How does a small protein grip a surface that mixes oily side chains, charged groups and an exposed strand edge? The first need burial, the second suitable partners, and the third backbone hydrogen bonds. That was the problem posed by this site on a bacterial MFS transporter permease.

The target sequence was: MNENGEWYNKHGKFEHPKIIKHFHASIRKDDSGYYVFQESDECIEKVYFPYKDTAIFVFDIKEGKDILLKLNNNDTIKLDPEQLFEKDDKLFLKTDDHLVKFTDRALLKISKFFQEKRGHLFFKIKGRSYPV

The starting 91-residue minibinder was: VRTRTFEIKVDGDTITFTLTLEDLGGGRARATITIDDDDDDDDEVLVFEVDKDLAEEPASTIALLIYGEPVPYNATASSDDVRVEREERRQ

This is the structural model for those sequences.
């Protein structure tokens, strides 16, 4: 899994939409890291895979009374502006359960809420500004 | 030549994987994965060249898709970044 939540193997990019949807929905975490979880009547299988920083990504946003974040694992969370932070030109959200990373595509969709002042980045929504 | 099938369910759909392994000689094998989606008329076929010795061990089809090489179950010497744990359910 690359820095934008895309699946690459040693033969190239893997692009099967239904299987990729299954991989993302099956992501679980333990003390050893993130894995794809498979369960059948006969066995439990965990496939640990390489990732950068995290395996939980914002794939889409929905604007309404609050900004809702659509995650790659099919969860939907509310954007908490106080939990946003920037590191190495990447945008993250820290939750109780995960470190969540914005994909480049998700950044484009949320970029209108950002302002830079005196070399500092701010997230501005509903007339309030939050340092990032 | 060895053939295995594996099924997953996605949003109520069943996707069937058929893995066929062919010996190419020189310690290499061809892995052919046919992906049959009940709702899609177009089956996808993926072809990988893999290590024959790894391919003859019991291995995860999901890990083959993710990594591009067979990953033996519960191997102590998995690659640094890819590892598979498998546990059979007790009856």
């Amino acid at each position: 899994m690359n820095e934008n939540g895309e699946w690459y193997n040693k033969h190239g990019k893997f692009e099967h939409p239904k299987i990729i949807k299954h991989f993302h929905a099956s992501i679980r975490k333990d003390d050893s890291g993130y894995y794809v979880f498979q369960e059948s009547d006969e066995c439990i299988e965990k496939v640990y895979f390489p990732y950068k920083d995290t395996a939980i990504f914002v794939f889409d946003i929905k604007e309404g009374k609050d900004i809702l974040l659509k995650l790659n694992n099919n969860d939907t969370i509310k954007l908490d502006p106080e939990q946003l932070f920037e590191k190495d030109d990447k945008l993250f959200l820290k939750t109780d359960d995960h470190l969540v990373k914005f994909t480049d595509r998700a950044l484009l969709k949320i970029s209108k809420f950002f302002q830079e002042k005196r070399g500092h980045l701010f997230f501005k929504i509903k007339g309030r500004s939050y340092p990032v | 030549v060895r053939t295995r099938t594996f099924e997953i369910k996605v949003d109520g759909d069943t996707i069937t994987f058929t893995l066929t392994l062919e010996d190419l000689g020189g310690g290499r094998a061809r892995a052919t994965i046919t992906i049959d989606d009940d709702d899609d008329d177009d089956d996808e076929v993926l072809v990988f060249e893999v290590d024959k010795d790894l391919a003859e061990e019991p291995a995860s089809t999901i890990a083959l898709l993710i990594y591009g090489e067979p990953v033996p179950y519960n191997a102590t010497a998995s690659s640094d970044d890819v590892r598979v744990e498998r546990e059979e359910r007790r009856q």

The binder's helix lay against target Phe14, Phe23 and Val47, its fifth strand paired with the target strand from Ile44 to Tyr48, and its aspartates met target Lys18 and Lys21. All structures and binding effects here were computed, and only experiments could confirm them.

## Mutant 1

The D11E/S60T/L64I/E85P changes compromised predicted affinity for the target. Binder Glu85, in the fifth strand, had shared a backbone hydrogen bond with target Lys46 and rested against Tyr48. Binder Asp11 had paired with target Lys21, and binder Ser60 with target Glu45. No reliable pose remained. Proline lacks an amide hydrogen and plausibly disrupted the strand pairing, though it was not tested alone.

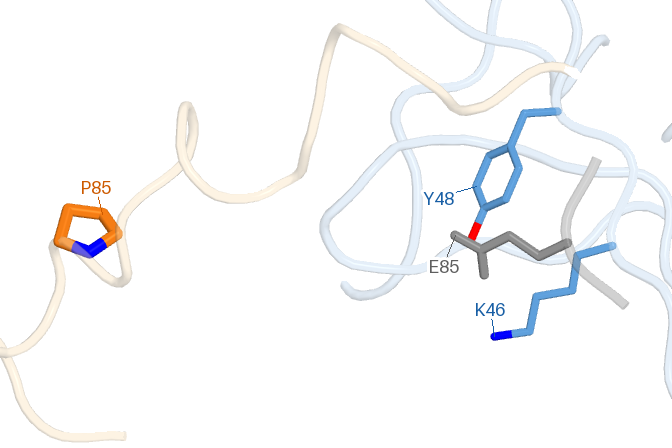
E85P is laid onto the earlier pose near target Lys46 and Tyr48, with the old side chain gray, the new one orange and target residues blue. The close-ups each come from a single predicted structure, whose polar contacts are dashed; the description keeps to bonds found in a majority of the models.

## Mutant 2

With A59G installed, the design was predicted to be a superior binder. This helix position made no steady target contact as either alanine or glycine, so the contacts did not explain the gain. The mutant became the parent sequence.

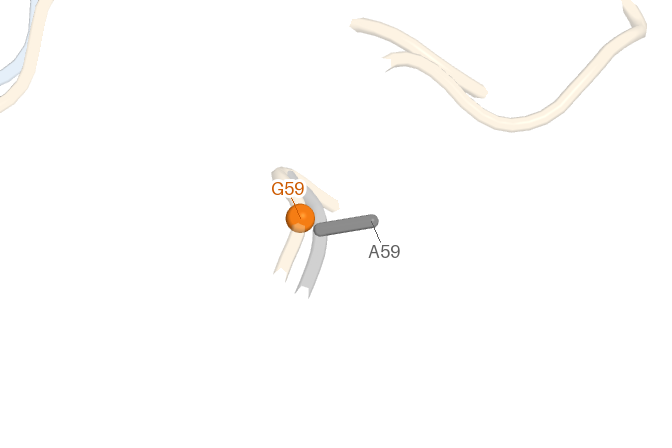
A59G is shown with no target residue close enough to draw.

## Mutant 3

Next came K9M/E49Y/L65R/E69I, and the prediction was sharply reduced binding. Binder Leu65, in the helix, had nestled against target Phe14 and Phe23, while binder Glu69 had formed a salt bridge with target Lys10. The other two positions had only grazed the target. A charge forced among aromatic rings, along with a lost ion pair, could explain why no dependable pose emerged.

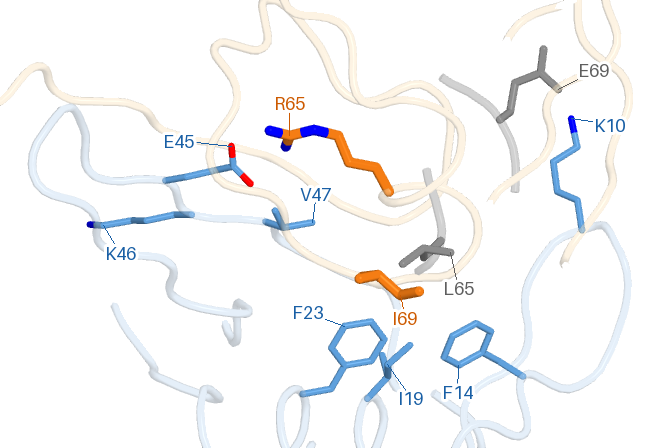
L65R and E69I are laid onto the earlier pose, near target residues including Lys10, Phe14 and Phe23.

## Mutant 4

In modelled binding, V10N/I66V/V82G/R83H fell far short of the parent sequence. The binder's helical Ile66 had reached target Trp7, Phe23 and Val36, its Val10 had touched target His22, and its Arg83 had paired with target Tyr48. The mutant could not be placed confidently. Lost nonpolar bulk was a plausible cause, but no single change could be blamed.

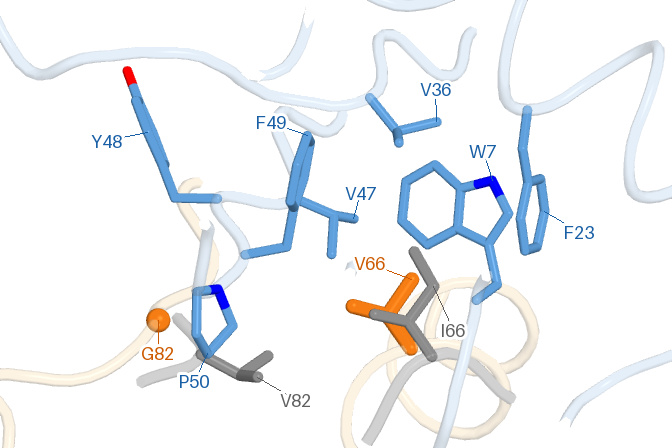
I66V and V82G appear with target residues including Trp7, Phe23, Val36 and Pro50.

## Mutant 5

Predicted binding with F17Y/E69K/V84Q/R86G worsened. In the binder's second strand, Tyr17 kept the contact with target Ile19, added Phe23 and hydrogen-bonded to Gln38. However, binder positions 69 and 86 lost their salt bridges to target Lys10 and Glu45, and position 84 left target Glu45 and Val47. The pose shifted, bringing binder Phe6 onto the target while pulling binder Val10 and Leu46 from their partners. The losses apparently outweighed the gains.

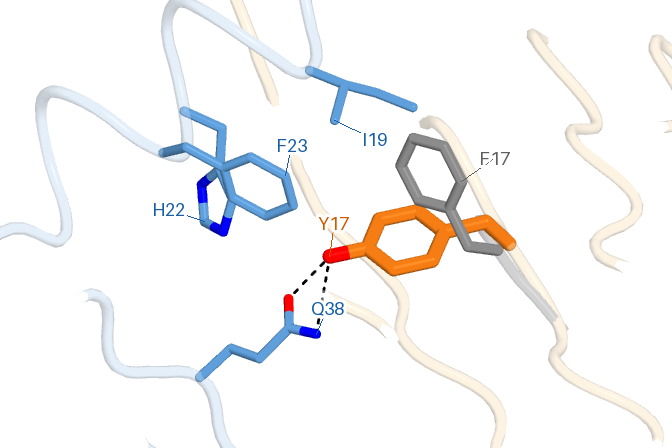
F17Y is shown with the old binder laid onto the new pose, beside target Ile19, His22, Phe23 and Gln38.

## Mutant 6

The affinity of E44H/A63K was estimated to be much lower than that of the parent sequence. Binder Glu44, in the fourth strand, had hydrogen-bonded to target His16, and the helix's small Ala63 had sat against target Val47. No trustworthy pose survived. A long, charged lysine may have fitted poorly there, although the histidine could also have contributed.

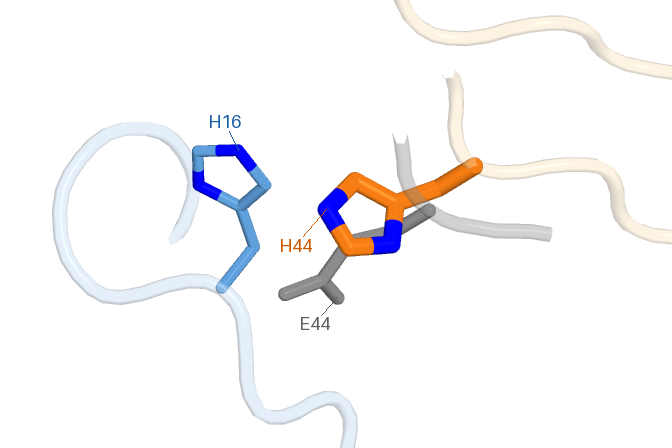
E44H appears beside target His16.

## Mutant 7

The I8L/I62R/A77P/E87I changes severely compromised computed affinity. Binder Ile62 had projected from the helix onto target Phe23, Gln38 and Val47. Binder Ile8 had touched target His22, and binder Glu87 had bonded to the backbone of target Ile44. The pose became uncertain, perhaps because arginine is costly to bury in a largely nonpolar patch, though the four changes were not separated.

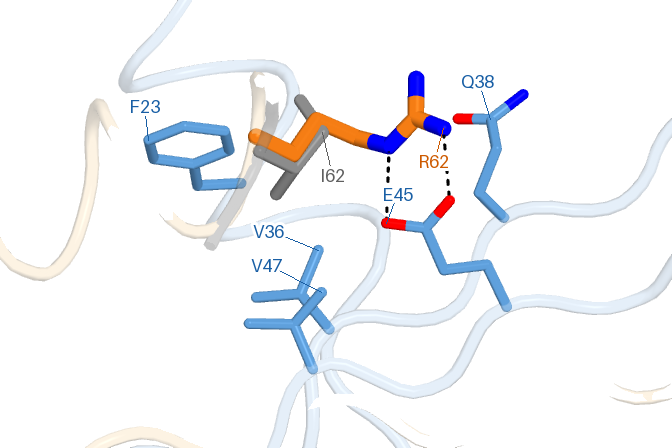
I62R appears among target Phe23, Val36, Gln38, Glu45 and Val47.

## Mutant 8

With E44D/Y67N/P70A/V82A installed, the design was expected to be a far inferior binder. Binder Glu44 had bonded to target His16, and binder Tyr67, at the helix's end, had met target Lys10 through both backbone bonding and packing. The two loop positions had made little or no contact. All four side chains shrank and no convincing pose remained, leaving the cause unresolved.

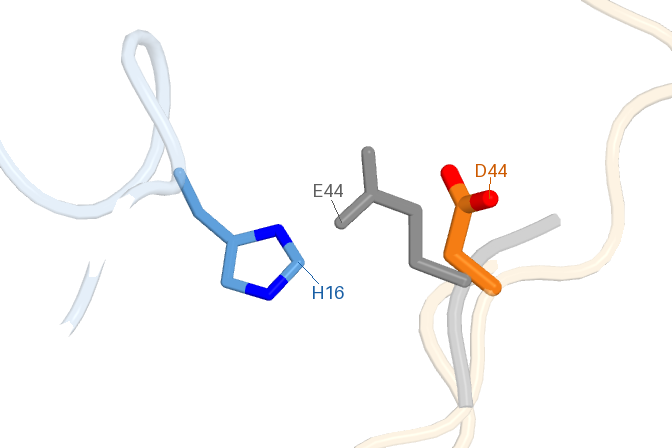
E44D is laid onto the earlier pose beside target His16.

## Mutant 9

For F17L/E56L, the prediction was greatly enhanced binding. Binder Leu17 only brushed target Ile19, where phenylalanine had packed, and loop position 56 had no steady contact before or after. Elsewhere, binder Arg4 gained a salt bridge to target Glu42, and binder Val10 and Ile15 settled against target Lys18 and Ile19, while hydrogen bonds to target His16 and Glu45 disappeared. A smaller residue 17 may have let the sheet seat better, but neither change was isolated. Both were carried forward.

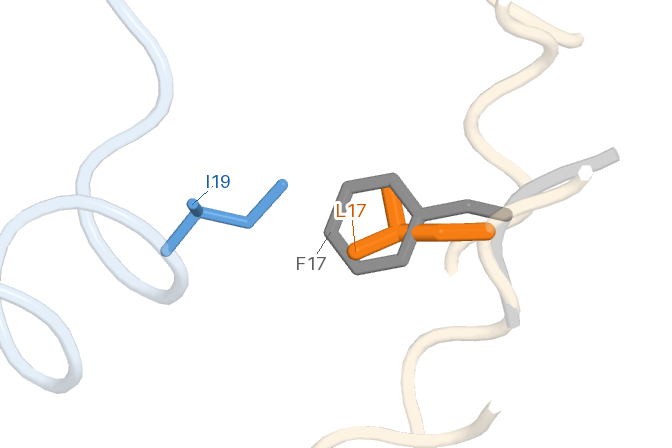
F17L appears beside target Ile19.

## Mutant 10

The I8V/D43V/L46H/E87I mutant outperformed the parent sequence in predicted binding. In the fifth strand, binder Ile87 kept the backbone bond to target Ile44 and added packing against Lys46. Binder Val8 still met target His22, binder His46 retained target Phe14 but not His11, and binder Val43 made no steady contact. Isoleucine's preference for strands may have helped, although E87I had also appeared in the unfavorable seventh mutant. All four changes entered the parent sequence.

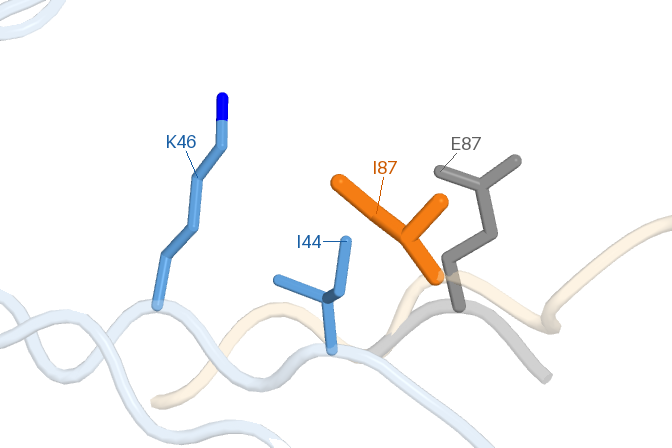
E87I appears with target Ile44 and Lys46.

## Mutant 11

Modelled binding with E57N/Y73I worsened considerably. Both binder loop positions had faced target Glu45. Asn57 removed a nearby like charge, which would ordinarily help, but Ile73 lost the tyrosine's hydrogen bond and packing there. That loss may have dominated, though contacts also rearranged elsewhere.

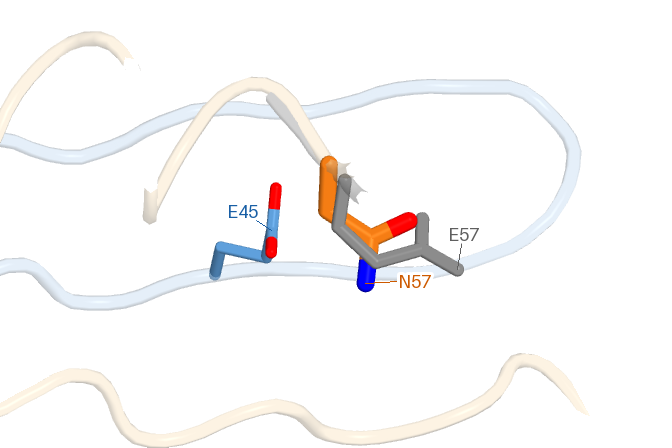
E57N appears beside target Glu45.

## Mutant 12

The affinity of Y67N/V82A was estimated to be far below that of the parent sequence. By now, binder Tyr67 and Val82 both leaned on target Pro50. Shrinking them together probably stripped away that nonpolar cover, and the mutant had no reliable placement.

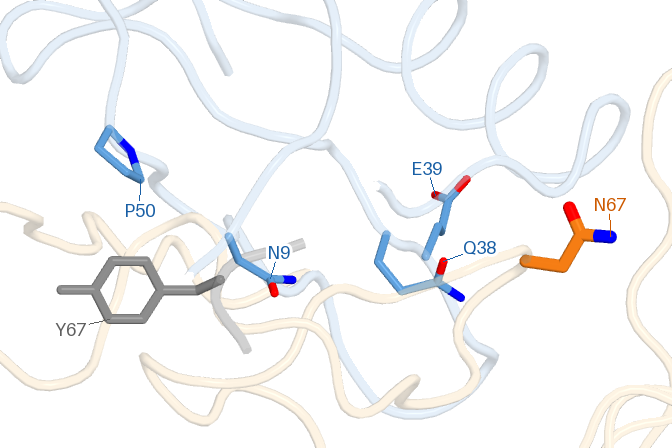
Y67N is laid onto the earlier pose with target Asn9, Gln38, Glu39 and Pro50.

## Mutant 13

The P58M/Y67N changes heavily compromised predicted affinity. At the start of the binder's helix, Met58 lost proline's contact with target Gln38. At the other end, Asn67 traded packing on target Pro50 for a backbone bond to Lys10. Binder Arg4 also lost its salt bridge, and new polar contacts with target Lys18 apparently could not compensate.

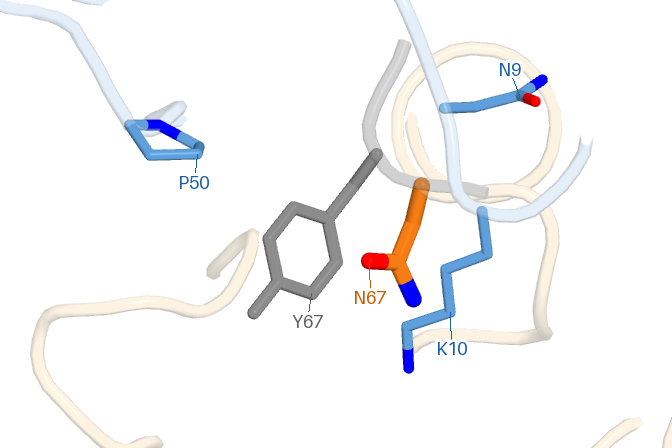
Y67N appears with target Asn9, Lys10 and Pro50.

## Mutant 14

With D37L/G59N/S60T/R86L installed, the design was computed to be a much poorer binder. Binder Asp37 had formed a salt bridge with target Lys18, binder Gly59 by now had a backbone bond to target Glu45, and binder Arg86 had rested on target Cys43. No clear pose emerged. Losing the ion pair or crowding the glycine position could each have contributed.

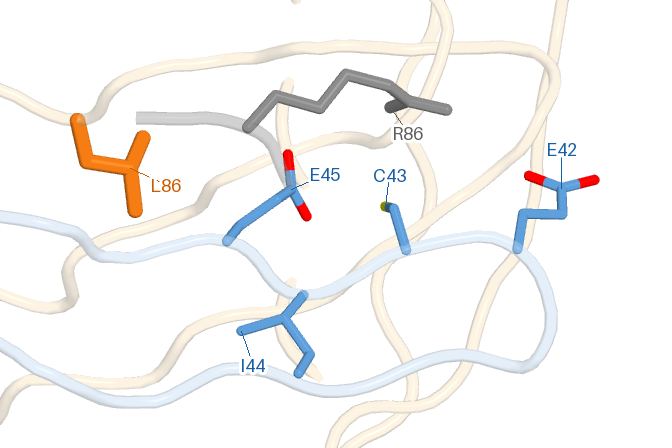
R86L is laid onto the earlier pose beside target Glu42, Cys43, Ile44 and Glu45.

## Mutant 15

For Y67N alone, the prediction was drastically reduced binding. Binder Tyr67 had lain against target Pro50, and this one change sufficed to leave the pose uncertain. Aromatic rings pack well on proline, and a small polar amide probably could not substitute. This change may thus have accounted for much of the damage in earlier mutants that carried it.

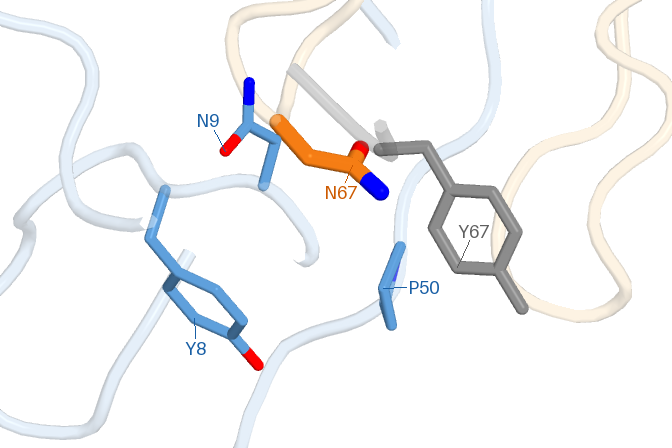
Y67N appears with target Tyr8, Asn9 and Pro50.

## Mutant 16

In computed binding, Y67N/V84I underperformed the parent sequence by a wide margin. Binder Val84 had covered target Glu45 and Val47, and binder Tyr67 target Pro50. Again no dependable pose formed. Since Y67N was damaging alone, little could be learned about the larger isoleucine, and the parent sequence stood.

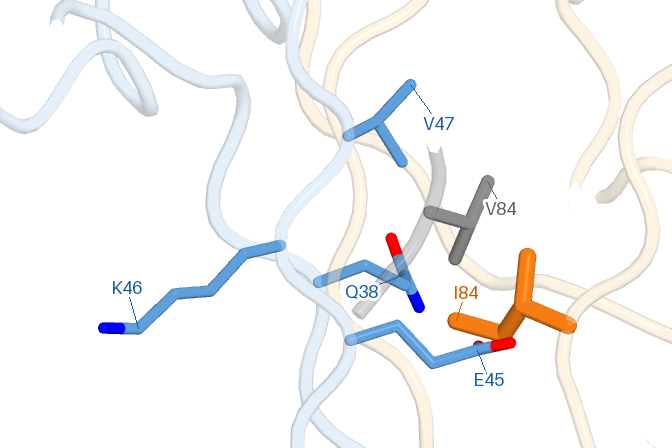
V84I is laid onto the earlier pose with target Gln38, Glu45, Lys46 and Val47.

## What the target wanted

The best design came from mutant 10. It carried I8V/F17L/D43V/L46H/E56L/A59G/E87I and was predicted to bind far better than the starting design, with a confidently modelled interface.

Its sequence was: VRTRTFEVKVDGDTITLTLTLEDLGGGRARATITIDDDDDDDVEVHVFEVDKDLALEPGSTIALLIYGEPVPYNATASSDDVRVERIERRQ

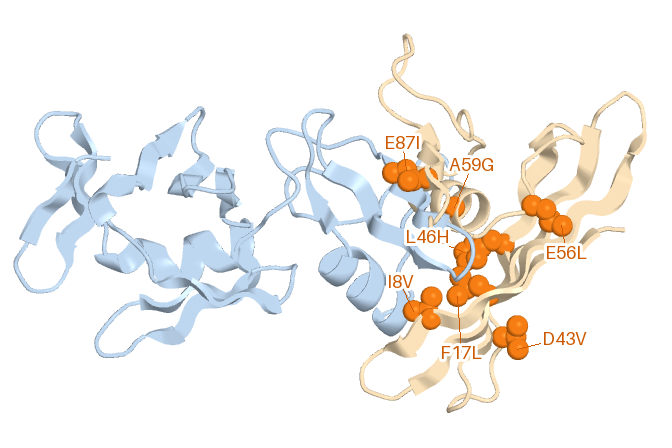
The whole final complex shows the target in pale blue, the binder in pale orange and the side chains that differ from the start as orange spheres.

The predictions favored a nonpolar helix face, with binder Ile62, Leu65 and Ile66 surrounding target Phe23. They also favored a fifth strand paired to the target's backbone through binder positions 83, 85 and 87, with Val84 covering target Val47. Around that core, binder Asp13, Asp37 and Asp39 met target Lys18, binder Glu69 met target Lys10, and binder Arg4 and Arg89 met target Glu42 and Glu39. Binder Tyr73 supplied a hydrogen bond to target Glu45.

Only two binder preferences were isolated: glycine over alanine at 59, and tyrosine over asparagine at 67. Leu17 and Ile87 were favored only alongside other changes. With the same caution about combined changes, the predictions argued against long charged side chains at binder positions 62, 63 and 65, proline in the pairing strand, and removing the acidic partners of the target's lysines.